Antibody side chains against a Hymenobacter histidine phosphatase family protein

How does an antibody grip a surface that mixes small nonpolar side chains, long charged ones and exposed backbone? That is the problem at this site on a histidine phosphatase family protein from Hymenobacter. Covering nonpolar atoms is generally favorable, while burying polar groups costs energy unless new partners replace the water they lose.

Target sequence: MRHAEKGTEPANDPPLTPAGEQRALALRAKLKSKPVAAIFTTDTRRTRATVAPLAAALKLTPQVYNPRQLTELATQIKQTYAGKTVVVVGHSNTILETAEALGATRPVPTIGDAEFNYLLEVKVPAQGASTAKATRYGAGQK

Starting antibody Fv: VH: QVQLVQSGAEVKKPGSSVKVSCKASGYSFTSYDMHWVRQAPGQGLEWMGWILAIFGLTQYNEKFKGRVTITADKSTSTAYMELSSLRSEDTAVYYCARLDFLPSYWGQGTTVTVSS VL: DIQMTQSPSSLSASVGDRVTITCKASQNIYKLVAWYQQKPGKAPKSLISSFNKLQSGVPSRFSGSGSGTDFTLTISSLQPEDFATYFCQQHVFYPLTFGQGTKVEIK

Folding the sequences together gives this model.
Amino acid sequence: MRHAEKGTEPANDPPLTPAGEQRALALRAKLKSKPVAAIFTTDTRRTRATVAPLAAALKLTPQVYNPRQLTELATQIKQTYAGKTVVVVGHSNTILETAEALGATRPVPTIGDAEFNYLLEVKVPAQGASTAKATRYGAGQK
Amino acid sequence: QVQLVQSGAEVKKPGSSVKVSCKASGYSFTSYDMHWVRQAPGQGLEWMGWILAIFGLTQYNEKFKGRVTITADKSTSTAYMELSSLRSEDTAVYYCARLDFLPSYWGQGTTVTVSS
Amino acid sequence: DIQMTQSPSSLSASVGDRVTITCKASQNIYKLVAWYQQKPGKAPKSLISSFNKLQSGVPSRFSGSGSGTDFTLTISSLQPEDFATYFCQQHVFYPLTFGQGTKVEIK
Repeated sequence: MRHAEKGTEPANDPPLTPAGEQRALALRAKLKSKPVAAIFTTDTRRTRATVAPLAAALKLTPQVYNPRQLTELATQIKQTYAGKTVVVVGHSNTILETAEALGATRPVPTIGDAEFNYLLEVKVPAQGASTAKATRYGAGQK
Repeated sequence: QVQLVQSGAEVKKPGSSVKVSCKASGYSFTSYDMHWVRQAPGQGLEWMGWILAIFGLTQYNEKFKGRVTITADKSTSTAYMELSSLRSEDTAVYYCARLDFLPSYWGQGTTVTVSS
Repeated sequence: DIQMTQSPSSLSASVGDRVTITCKASQNIYKLVAWYQQKPGKAPKSLISSFNKLQSGVPSRFSGSGSGTDFTLTISSLQPEDFATYFCQQHVFYPLTFGQGTKVEIK
């Protein structure tokens, strides 16, 4: 998924808004009972904060990845976390590309700048094509 | 430039409490976990817990059986660790630290001595 | 809780020696190990994260390797400033846990 709703200041690394904080809590509620083995985030305040409640509930430390090296991330997930469930938080311009790096066809063509409620479920089988499915979580968007 | 500056050394009696402060500067205090780690004389490092101020989230090492409380004051960018029901084995240097996968930052340490 | 066991507890070495320190986790920690250097009276200093990522400003003579439960810190040519105590730490699950330390002394 992408990070939750963000502010505008500072422009290069804005924090979550109150709506974004509530979305982070909704993510925790949705995923806290799942068998998550790892959480991946980029190194921004908004992405780290989006997964922080979930990470605390699961007693996991989030791992920072480079959003410009999605092939390396996909390789790490497939090799290190085979047979496991992982969570990846990214950005509106990277999460569909992450699904593609895992071998799936993007389930929607784009994610708009104001859309924060997509959750992409990517299944990577031992053999055969990966699949991706888009769902929504938390408060609706415009 | 990241700096973590801790309060001064303390001498305490068994059964009392100690509260160590850690003032952060040079980064967005509320956006990063603040950890507390202690080191008894001649011993290794022991993780006590952490706080993330943006959500008021805490995690504690169960070894301390609820004796540790970690808090933060966003307005002063200061984290606190309070350890209650002190025992002689709590004599240690107490560190605050920003621990992530890219570089860690540590306070200078606060020596707490518990003696009767 | 994940137990981290270092070997050796101490070693003596000369300047220029190759030094290896090992750390064993009680369960799979997915290459999420950090290494720290600590000198007497000072706070620990991070050397390596994610088993092999050298921190900024750390000399290239330090390297890390390993996988699963077994990890190694290597100093390829020991320098006078490297006499210190070294710790491993797992970064996978809370509580965070450290190895007991390895003291590197002058021979």

All structures and binding effects described here are computed, and none is measured. Binder residues carry H: for the heavy chain or L: for the light chain, and unprefixed residues belong to the target. Numbering is sequential along each chain. Each mutant is made from and compared with the baseline, the best design so far.

Mutant 1 is H:Phe55→Ser + L:Leu32→Phe. H:Phe55, in CDR-H2, lies against the target's Glu21, Ala24, Ala49, Ala52 and Pro53, while L:Leu32, in CDR-L1, touches Gln63. What is your call: keep, cut, or indifferent?

Result: Cut; predicted binding worsens greatly, and no reliable bound structure emerges. Losing the ring's broad contact is a plausible cause, but crowding by L:Phe32 could also contribute.

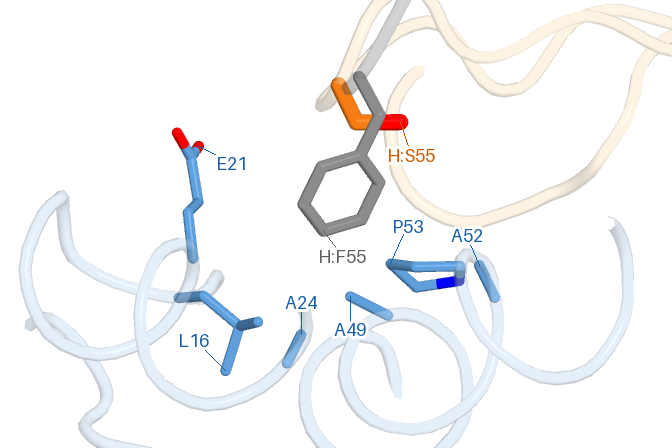
H:Phe55→Ser is shown with Glu21, Ala24, Ala49, Ala52 and Pro53, with the old side chain gray, the new one orange and target residues blue. The close-ups each come from a single predicted structure, whose polar contacts are dashed; the text goes by what most predictions agree on, which may be fewer bonds.

Mutant 2 is L:Tyr94→Thr, in CDR-L3. The tyrosine touches Lys59 and Thr61, and its backbone hydrogen-bonds to that of Lys59. Is binding enhanced?

Result: No, predicted binding is essentially unaltered. Threonine keeps the backbone bond without the packing, suggesting that the ring is dispensable. Elsewhere, Arg48 gains a salt bridge with H:Asp100 and loses its hydrogen bond with H:Tyr32.

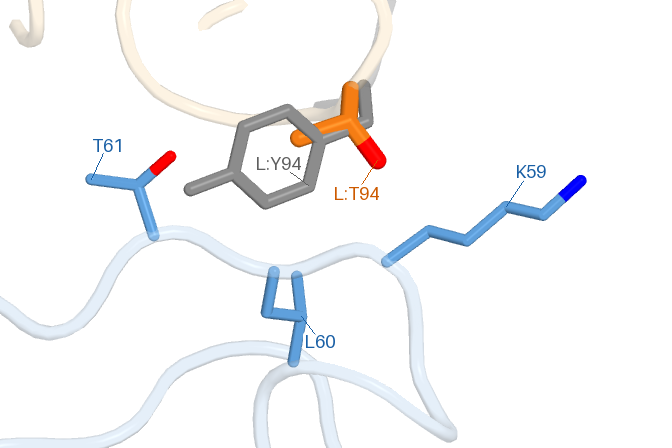
L:Tyr94→Thr is shown with Lys59, Leu60 and Thr61.

Mutant 3 is H:Ser31→Asn, at a CDR-H1 residue resting against Arg45. Would you expect it to loosen the binder's hold?

Result: No, the modelled hold is about the same. Asparagine only grazes Pro15, and the hydrogen bond from H:Tyr32 to Arg48 disappears, so neither original contact seems critical.

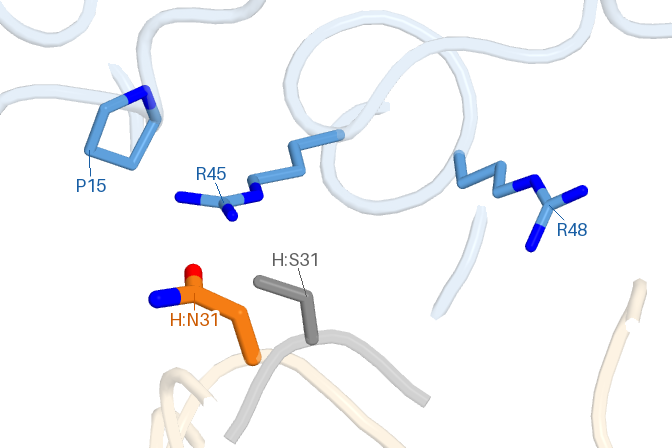
H:Ser31→Asn appears beside Pro15, Arg45 and Arg48.

Mutant 4 is H:Phe101→Tyr, in CDR-H3, where phenylalanine contacts Pro62 and Gln63. Can it be regarded as beneficial?

Result: No, it is predicted to be inconsequential. Tyrosine lies against Arg48 and Val64 instead, apparently an even trade.

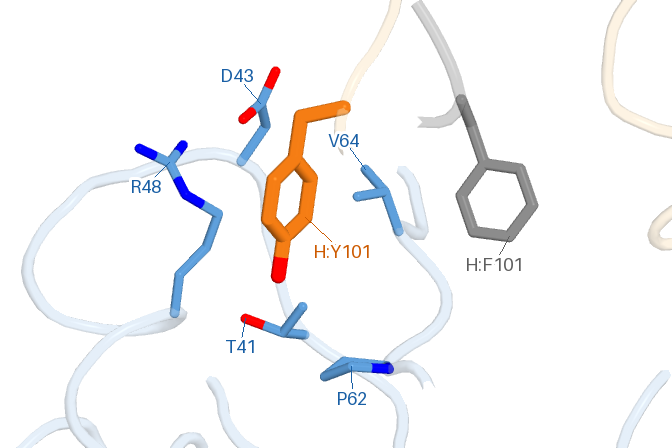
H:Phe101→Tyr is shown with Arg48, Pro62 and Val64, with the old binder laid onto the new pose.

Mutant 5 is L:Val92→Thr, at a CDR-L3 residue whose backbone hydrogen-bonds to that of Thr61. Keep, cut, or indifferent?

Result: Indifferent; computed binding is flat. The bond persists, probably because threonine has much the same branched shape as valine and leaves the main chain in place.

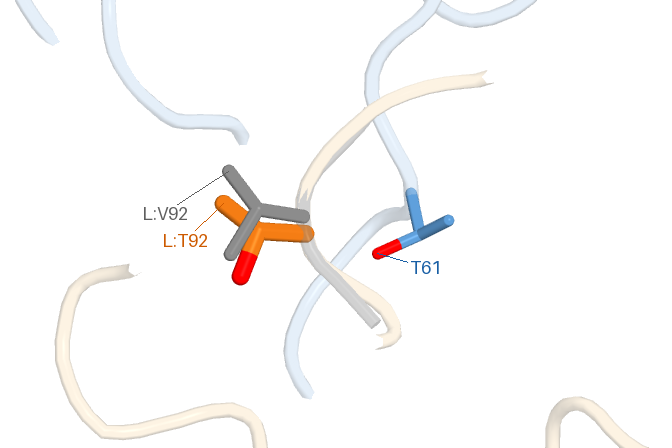
L:Val92→Thr appears beside Thr61.

Mutant 6 is L:Tyr30→Leu + L:Tyr94→Ile. L:Tyr30, in CDR-L1, sits against Thr80 and Tyr81, while L:Tyr94 bonds to the Lys59 backbone and touches Lys59 and Thr61. Does this pair enhance binding?

Result: No, predicted binding is greatly diminished, and the binder cannot be placed with confidence. Since mutant 2 tolerates losing the L:Tyr94 ring, suspicion falls on L:Leu30, although isoleucine need not behave like threonine.

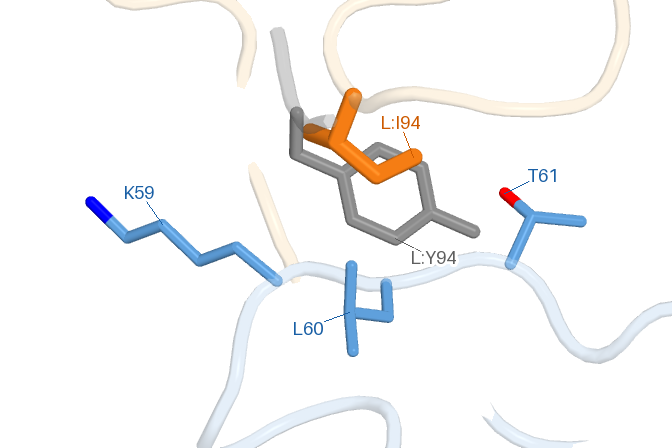
L:Tyr94→Ile is shown with Lys59, Leu60 and Thr61.

Mutant 7 is H:Ser28→Pro, in CDR-H1, where serine hydrogen-bonds to Arg45. Would you expect the hold to loosen?

Result: No, the predicted hold tightens, and this becomes the baseline. Proline rests against Arg45 in place of the hydrogen bond. Arginine offers a hydrocarbon stem as well as a charge, which may suit proline's ring, and the restricted backbone may also steady the loop.

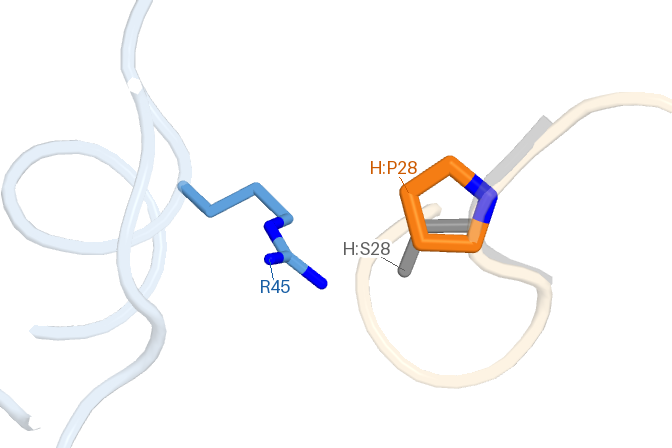
H:Ser28→Pro appears beside Arg45.

Mutant 8 is H:Pro28→Arg + H:Leu57→Phe. The proline touches Arg45, and the leucine, in CDR-H2, touches Pro53. Is the pair beneficial for engaging the target?

Result: No, it is predicted to be highly detrimental, leaving no trustworthy pose. An arginine near Arg45 could bring charge repulsion while giving up proline's packing, but the two changes are not separated here.

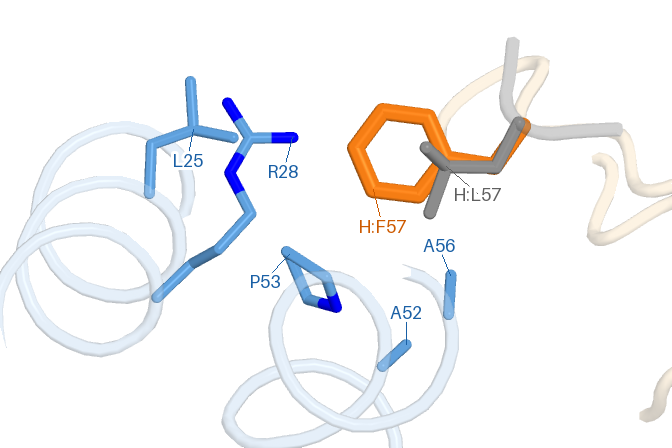
H:Leu57→Phe is shown with Leu25, Arg28, Ala52, Pro53 and Ala56.

Mutant 9 is H:Leu57→Val alone, at the same contact with Pro53. Make the call: keep, cut, or indifferent?

Result: Cut; predicted binding worsens sharply, with no dependable complex to inspect. Valine is shorter and branches closer to the backbone, so it may fail to reach Pro53 or may distort the loop. Being hydrophobic seems insufficient here.

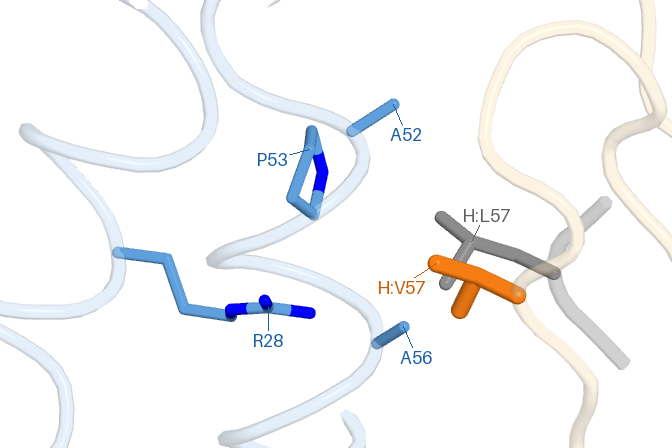
H:Leu57→Val appears with Arg28, Ala52, Pro53 and Ala56.

Mutant 10 is L:Phe93→Arg, in CDR-L3, where the ring leans on Leu60. Is binding enhanced?

Result: Yes, predicted binding is enhanced, and L:Arg93 joins H:Pro28 in the baseline. Arginine also leans on Leu60, so the contacts do not explain the gain. A polar tip may simply suit the surroundings better than a phenyl ring.

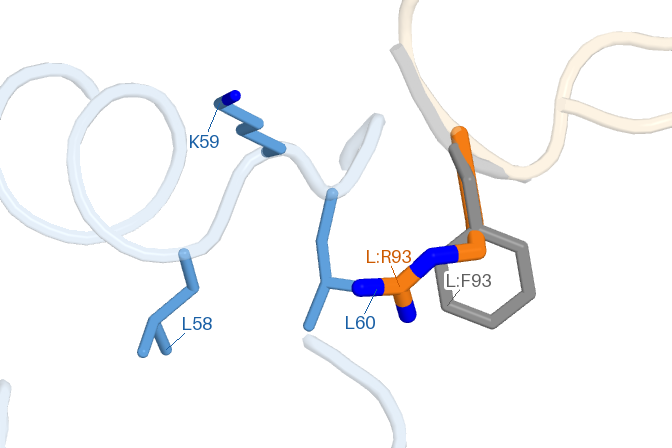
L:Phe93→Arg is shown with Leu58, Lys59 and Leu60.

Mutant 11 is H:Phe101→Arg + L:Leu32→Asn. In this baseline, H:Phe101 touches Arg48, Pro62 and Val64, and L:Leu32 touches Gln63. Would you expect a looser hold?

Result: No, the computed hold is essentially unchanged. H:Arg101 keeps only Val64, L:Asn32 still meets Gln63, and H:Tyr32 picks up contact with Arg45. Neither changed position appears to demand a nonpolar side chain.

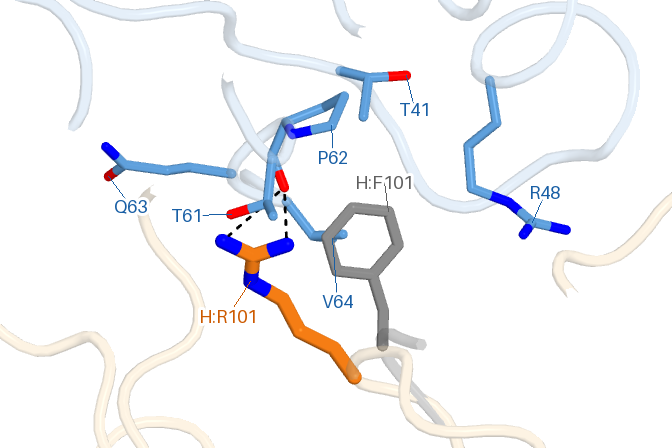
H:Phe101→Arg appears with Arg48, Pro62, Gln63 and Val64.

Mutant 12 is L:Tyr94→Lys, replacing the ring that lies against Lys59 and Thr61. Can it be regarded as beneficial?

Result: No, its predicted effect is inconsequential. Lysine retains the backbone bond and packing with Lys59 and adds a hydrogen bond to Thr61, while L:Arg93 gains one to the Leu58 backbone. However, L:His91 and L:Val92 each lose a backbone hydrogen bond to Thr61, so gains and losses may cancel.

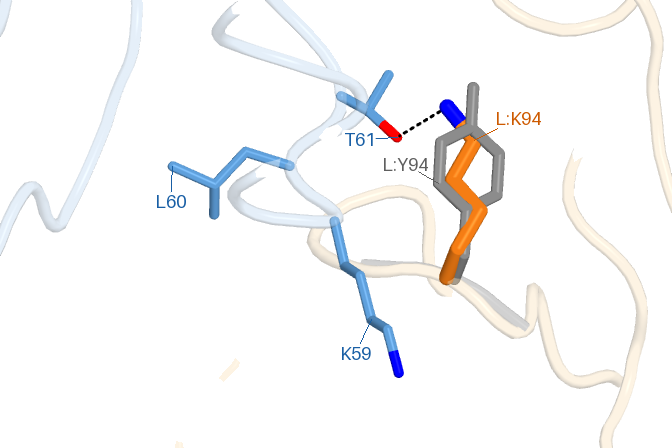
L:Tyr94→Lys is shown with Lys59, Leu60 and Thr61.

Mutant 13 is H:Phe55→Tyr + L:Arg93→Thr. The phenylalanine covers Glu21, Ala24, Ala49, Ala52 and Pro53, and the arginine touches Leu60. Keep, cut, or indifferent?

Result: Indifferent; modelled binding is flat. H:Tyr55 covers the same patch and hydrogen-bonds to the Ala49 backbone, while L:Thr93 trades Leu60 for a hydrogen bond to the Lys59 backbone. Both changes may be neutral, or one may offset the other.

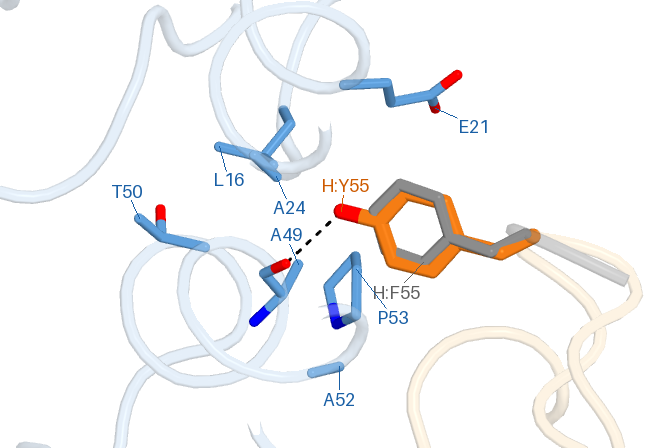
H:Phe55→Tyr appears with Glu21, Ala24, Ala49, Ala52 and Pro53.

Mutant 14 is H:Pro103→Ala + L:Tyr94→Thr. The proline, in CDR-H3, has no persistent target contact, while the tyrosine touches Lys59 and Thr61 and bonds to the Lys59 backbone. Does this pair enhance binding?

Result: Yes, predicted binding is enhanced, and both changes enter the baseline. H:Ala103 makes no lasting contact either, and L:Thr94 keeps just the backbone bond. H:Leu102 now meets Asp43 and Val64, while H:Ile54 leaves Glu21 and H:Phe101 leaves Arg48. Because threonine alone is neutral in mutant 2, removing the proline may be what helps, by letting CDR-H3 resettle, but alanine is not tested alone.

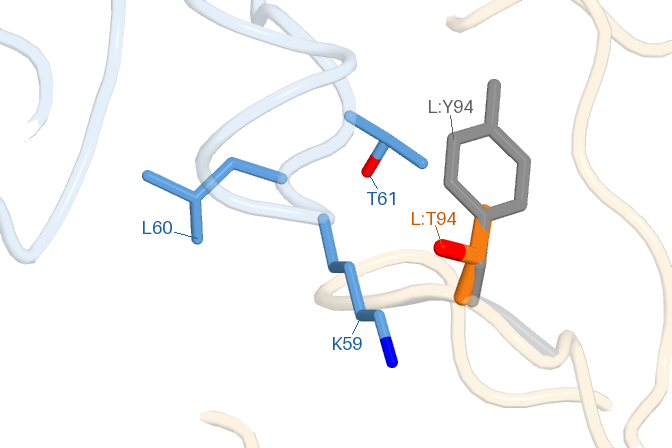
L:Tyr94→Thr appears beside Lys59, Leu60 and Thr61.

Mutant 15 is H:Asp100→Glu + L:Arg93→Lys. The aspartate, in CDR-H3, forms a salt bridge with Arg48, and the arginine rests on Leu60. Would you expect the hold to loosen?

Result: Yes, the predicted hold loosens. The salt bridge and the Leu60 contact both survive, but H:Leu102 loses Asp43. The longer glutamate may displace its loop, or lysine may be an imperfect substitute for arginine. Conserving charge does not guarantee the same fit.

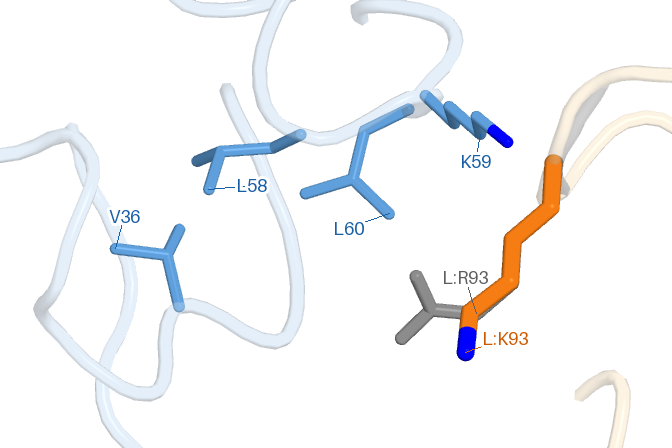
L:Arg93→Lys is shown with Val36, Leu58, Lys59 and Leu60.

Mutant 16 is H:Trp50→Gln, in CDR-H2, where tryptophan contacts Ala56. Is it beneficial for engaging the target?

Result: No, it is computed to be inconsequential. Glutamine finds no stable partner on the target, and H:Gln59 loses its hydrogen bond to the Ala56 backbone. These contacts apparently contribute little on balance.

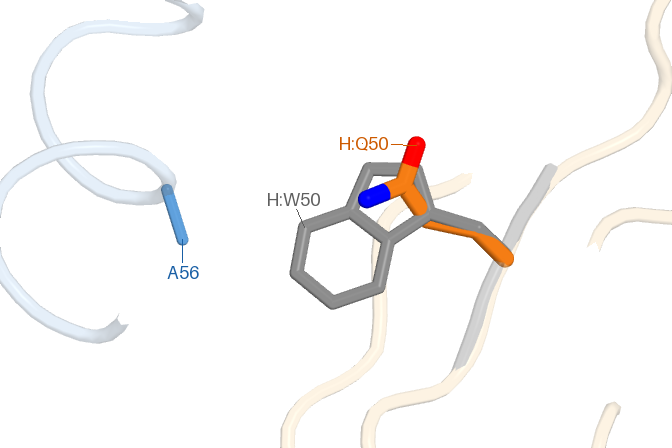
H:Trp50→Gln appears beside Ala56.

Mutant 17 is H:Leu57→Phe + L:Tyr30→Phe. The leucine touches Pro53, and the tyrosine touches Thr80 and Tyr81. What is your call: keep, cut, or indifferent?

Result: Indifferent; predicted binding is flat. H:Phe57 reaches Pro53 and Ala56, H:Phe55 loses Ala24, and L:Phe30 keeps both partners without a hydroxyl. Tolerance of H:Phe57 here points toward H:Pro28→Arg as the likelier problem in mutant 8.

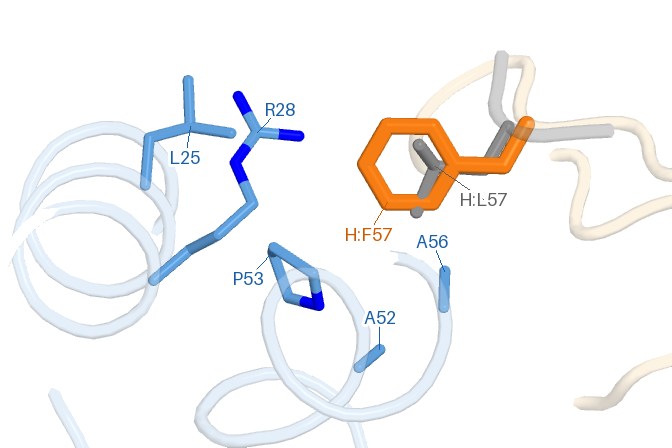
H:Leu57→Phe appears with Leu25, Arg28, Ala52, Pro53 and Ala56.

The best design overall is mutant 14, which carries H:Ser28→Pro + H:Pro103→Ala + L:Phe93→Arg + L:Tyr94→Thr. Its predicted binding is far better than that of the starting design, and its interface is modelled with confidence.

Final sequence: VH: QVQLVQSGAEVKKPGSSVKVSCKASGYPFTSYDMHWVRQAPGQGLEWMGWILAIFGLTQYNEKFKGRVTITADKSTSTAYMELSSLRSEDTAVYYCARLDFLASYWGQGTTVTVSS VL: DIQMTQSPSSLSASVGDRVTITCKASQNIYKLVAWYQQKPGKAPKSLISSFNKLQSGVPSRFSGSGSGTDFTLTISSLQPEDFATYFCQQHVRTPLTFGQGTKVEIK

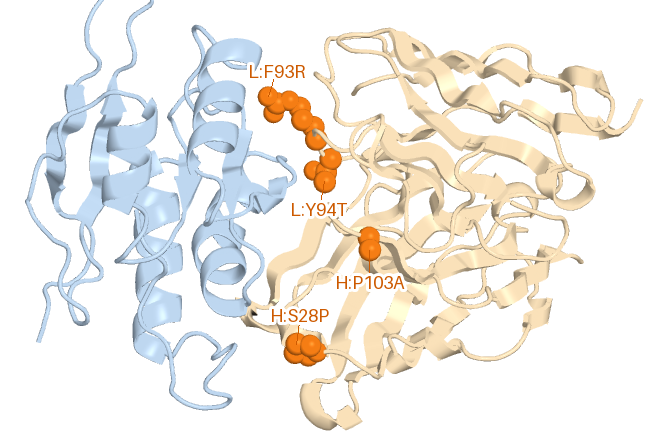
The whole final complex is shown with the target pale blue, the binder pale orange and the side chains that differ from the start as orange spheres.

What does this target want from a binder? On the helical patch around Ala49, Ala52 and Pro53, the predictions favor an aromatic ring at H:55 and a nonpolar side chain with the reach of leucine or phenylalanine at H:57. At the target's arginines, they favor proline at H:28 against Arg45 and retaining the salt bridge from H:Asp100 to Arg48. The best design also sets H:Leu102 against Asp43 and Val64, with alanine next to it at H:103.

On the light chain, the predictions favor keeping an aromatic ring at L:30 against Thr80 and Tyr81. CDR-L3 holds Lys59 and Thr61 largely through backbone hydrogen bonds from L:91, L:92 and L:94, which may explain why several side chains serve at L:94. Arginine is preferred to phenylalanine at L:93, while H:31, H:50 and H:101 accept the replacements tried.

The clearest thing to avoid is valine at H:57, which causes a large predicted loss on its own. Serine at H:55, leucine at L:30 and arginine at H:28 are suspect, though each appears only alongside another change. The predictions also disfavor glutamate at H:100 combined with lysine at L:93, conservative as that pair looks.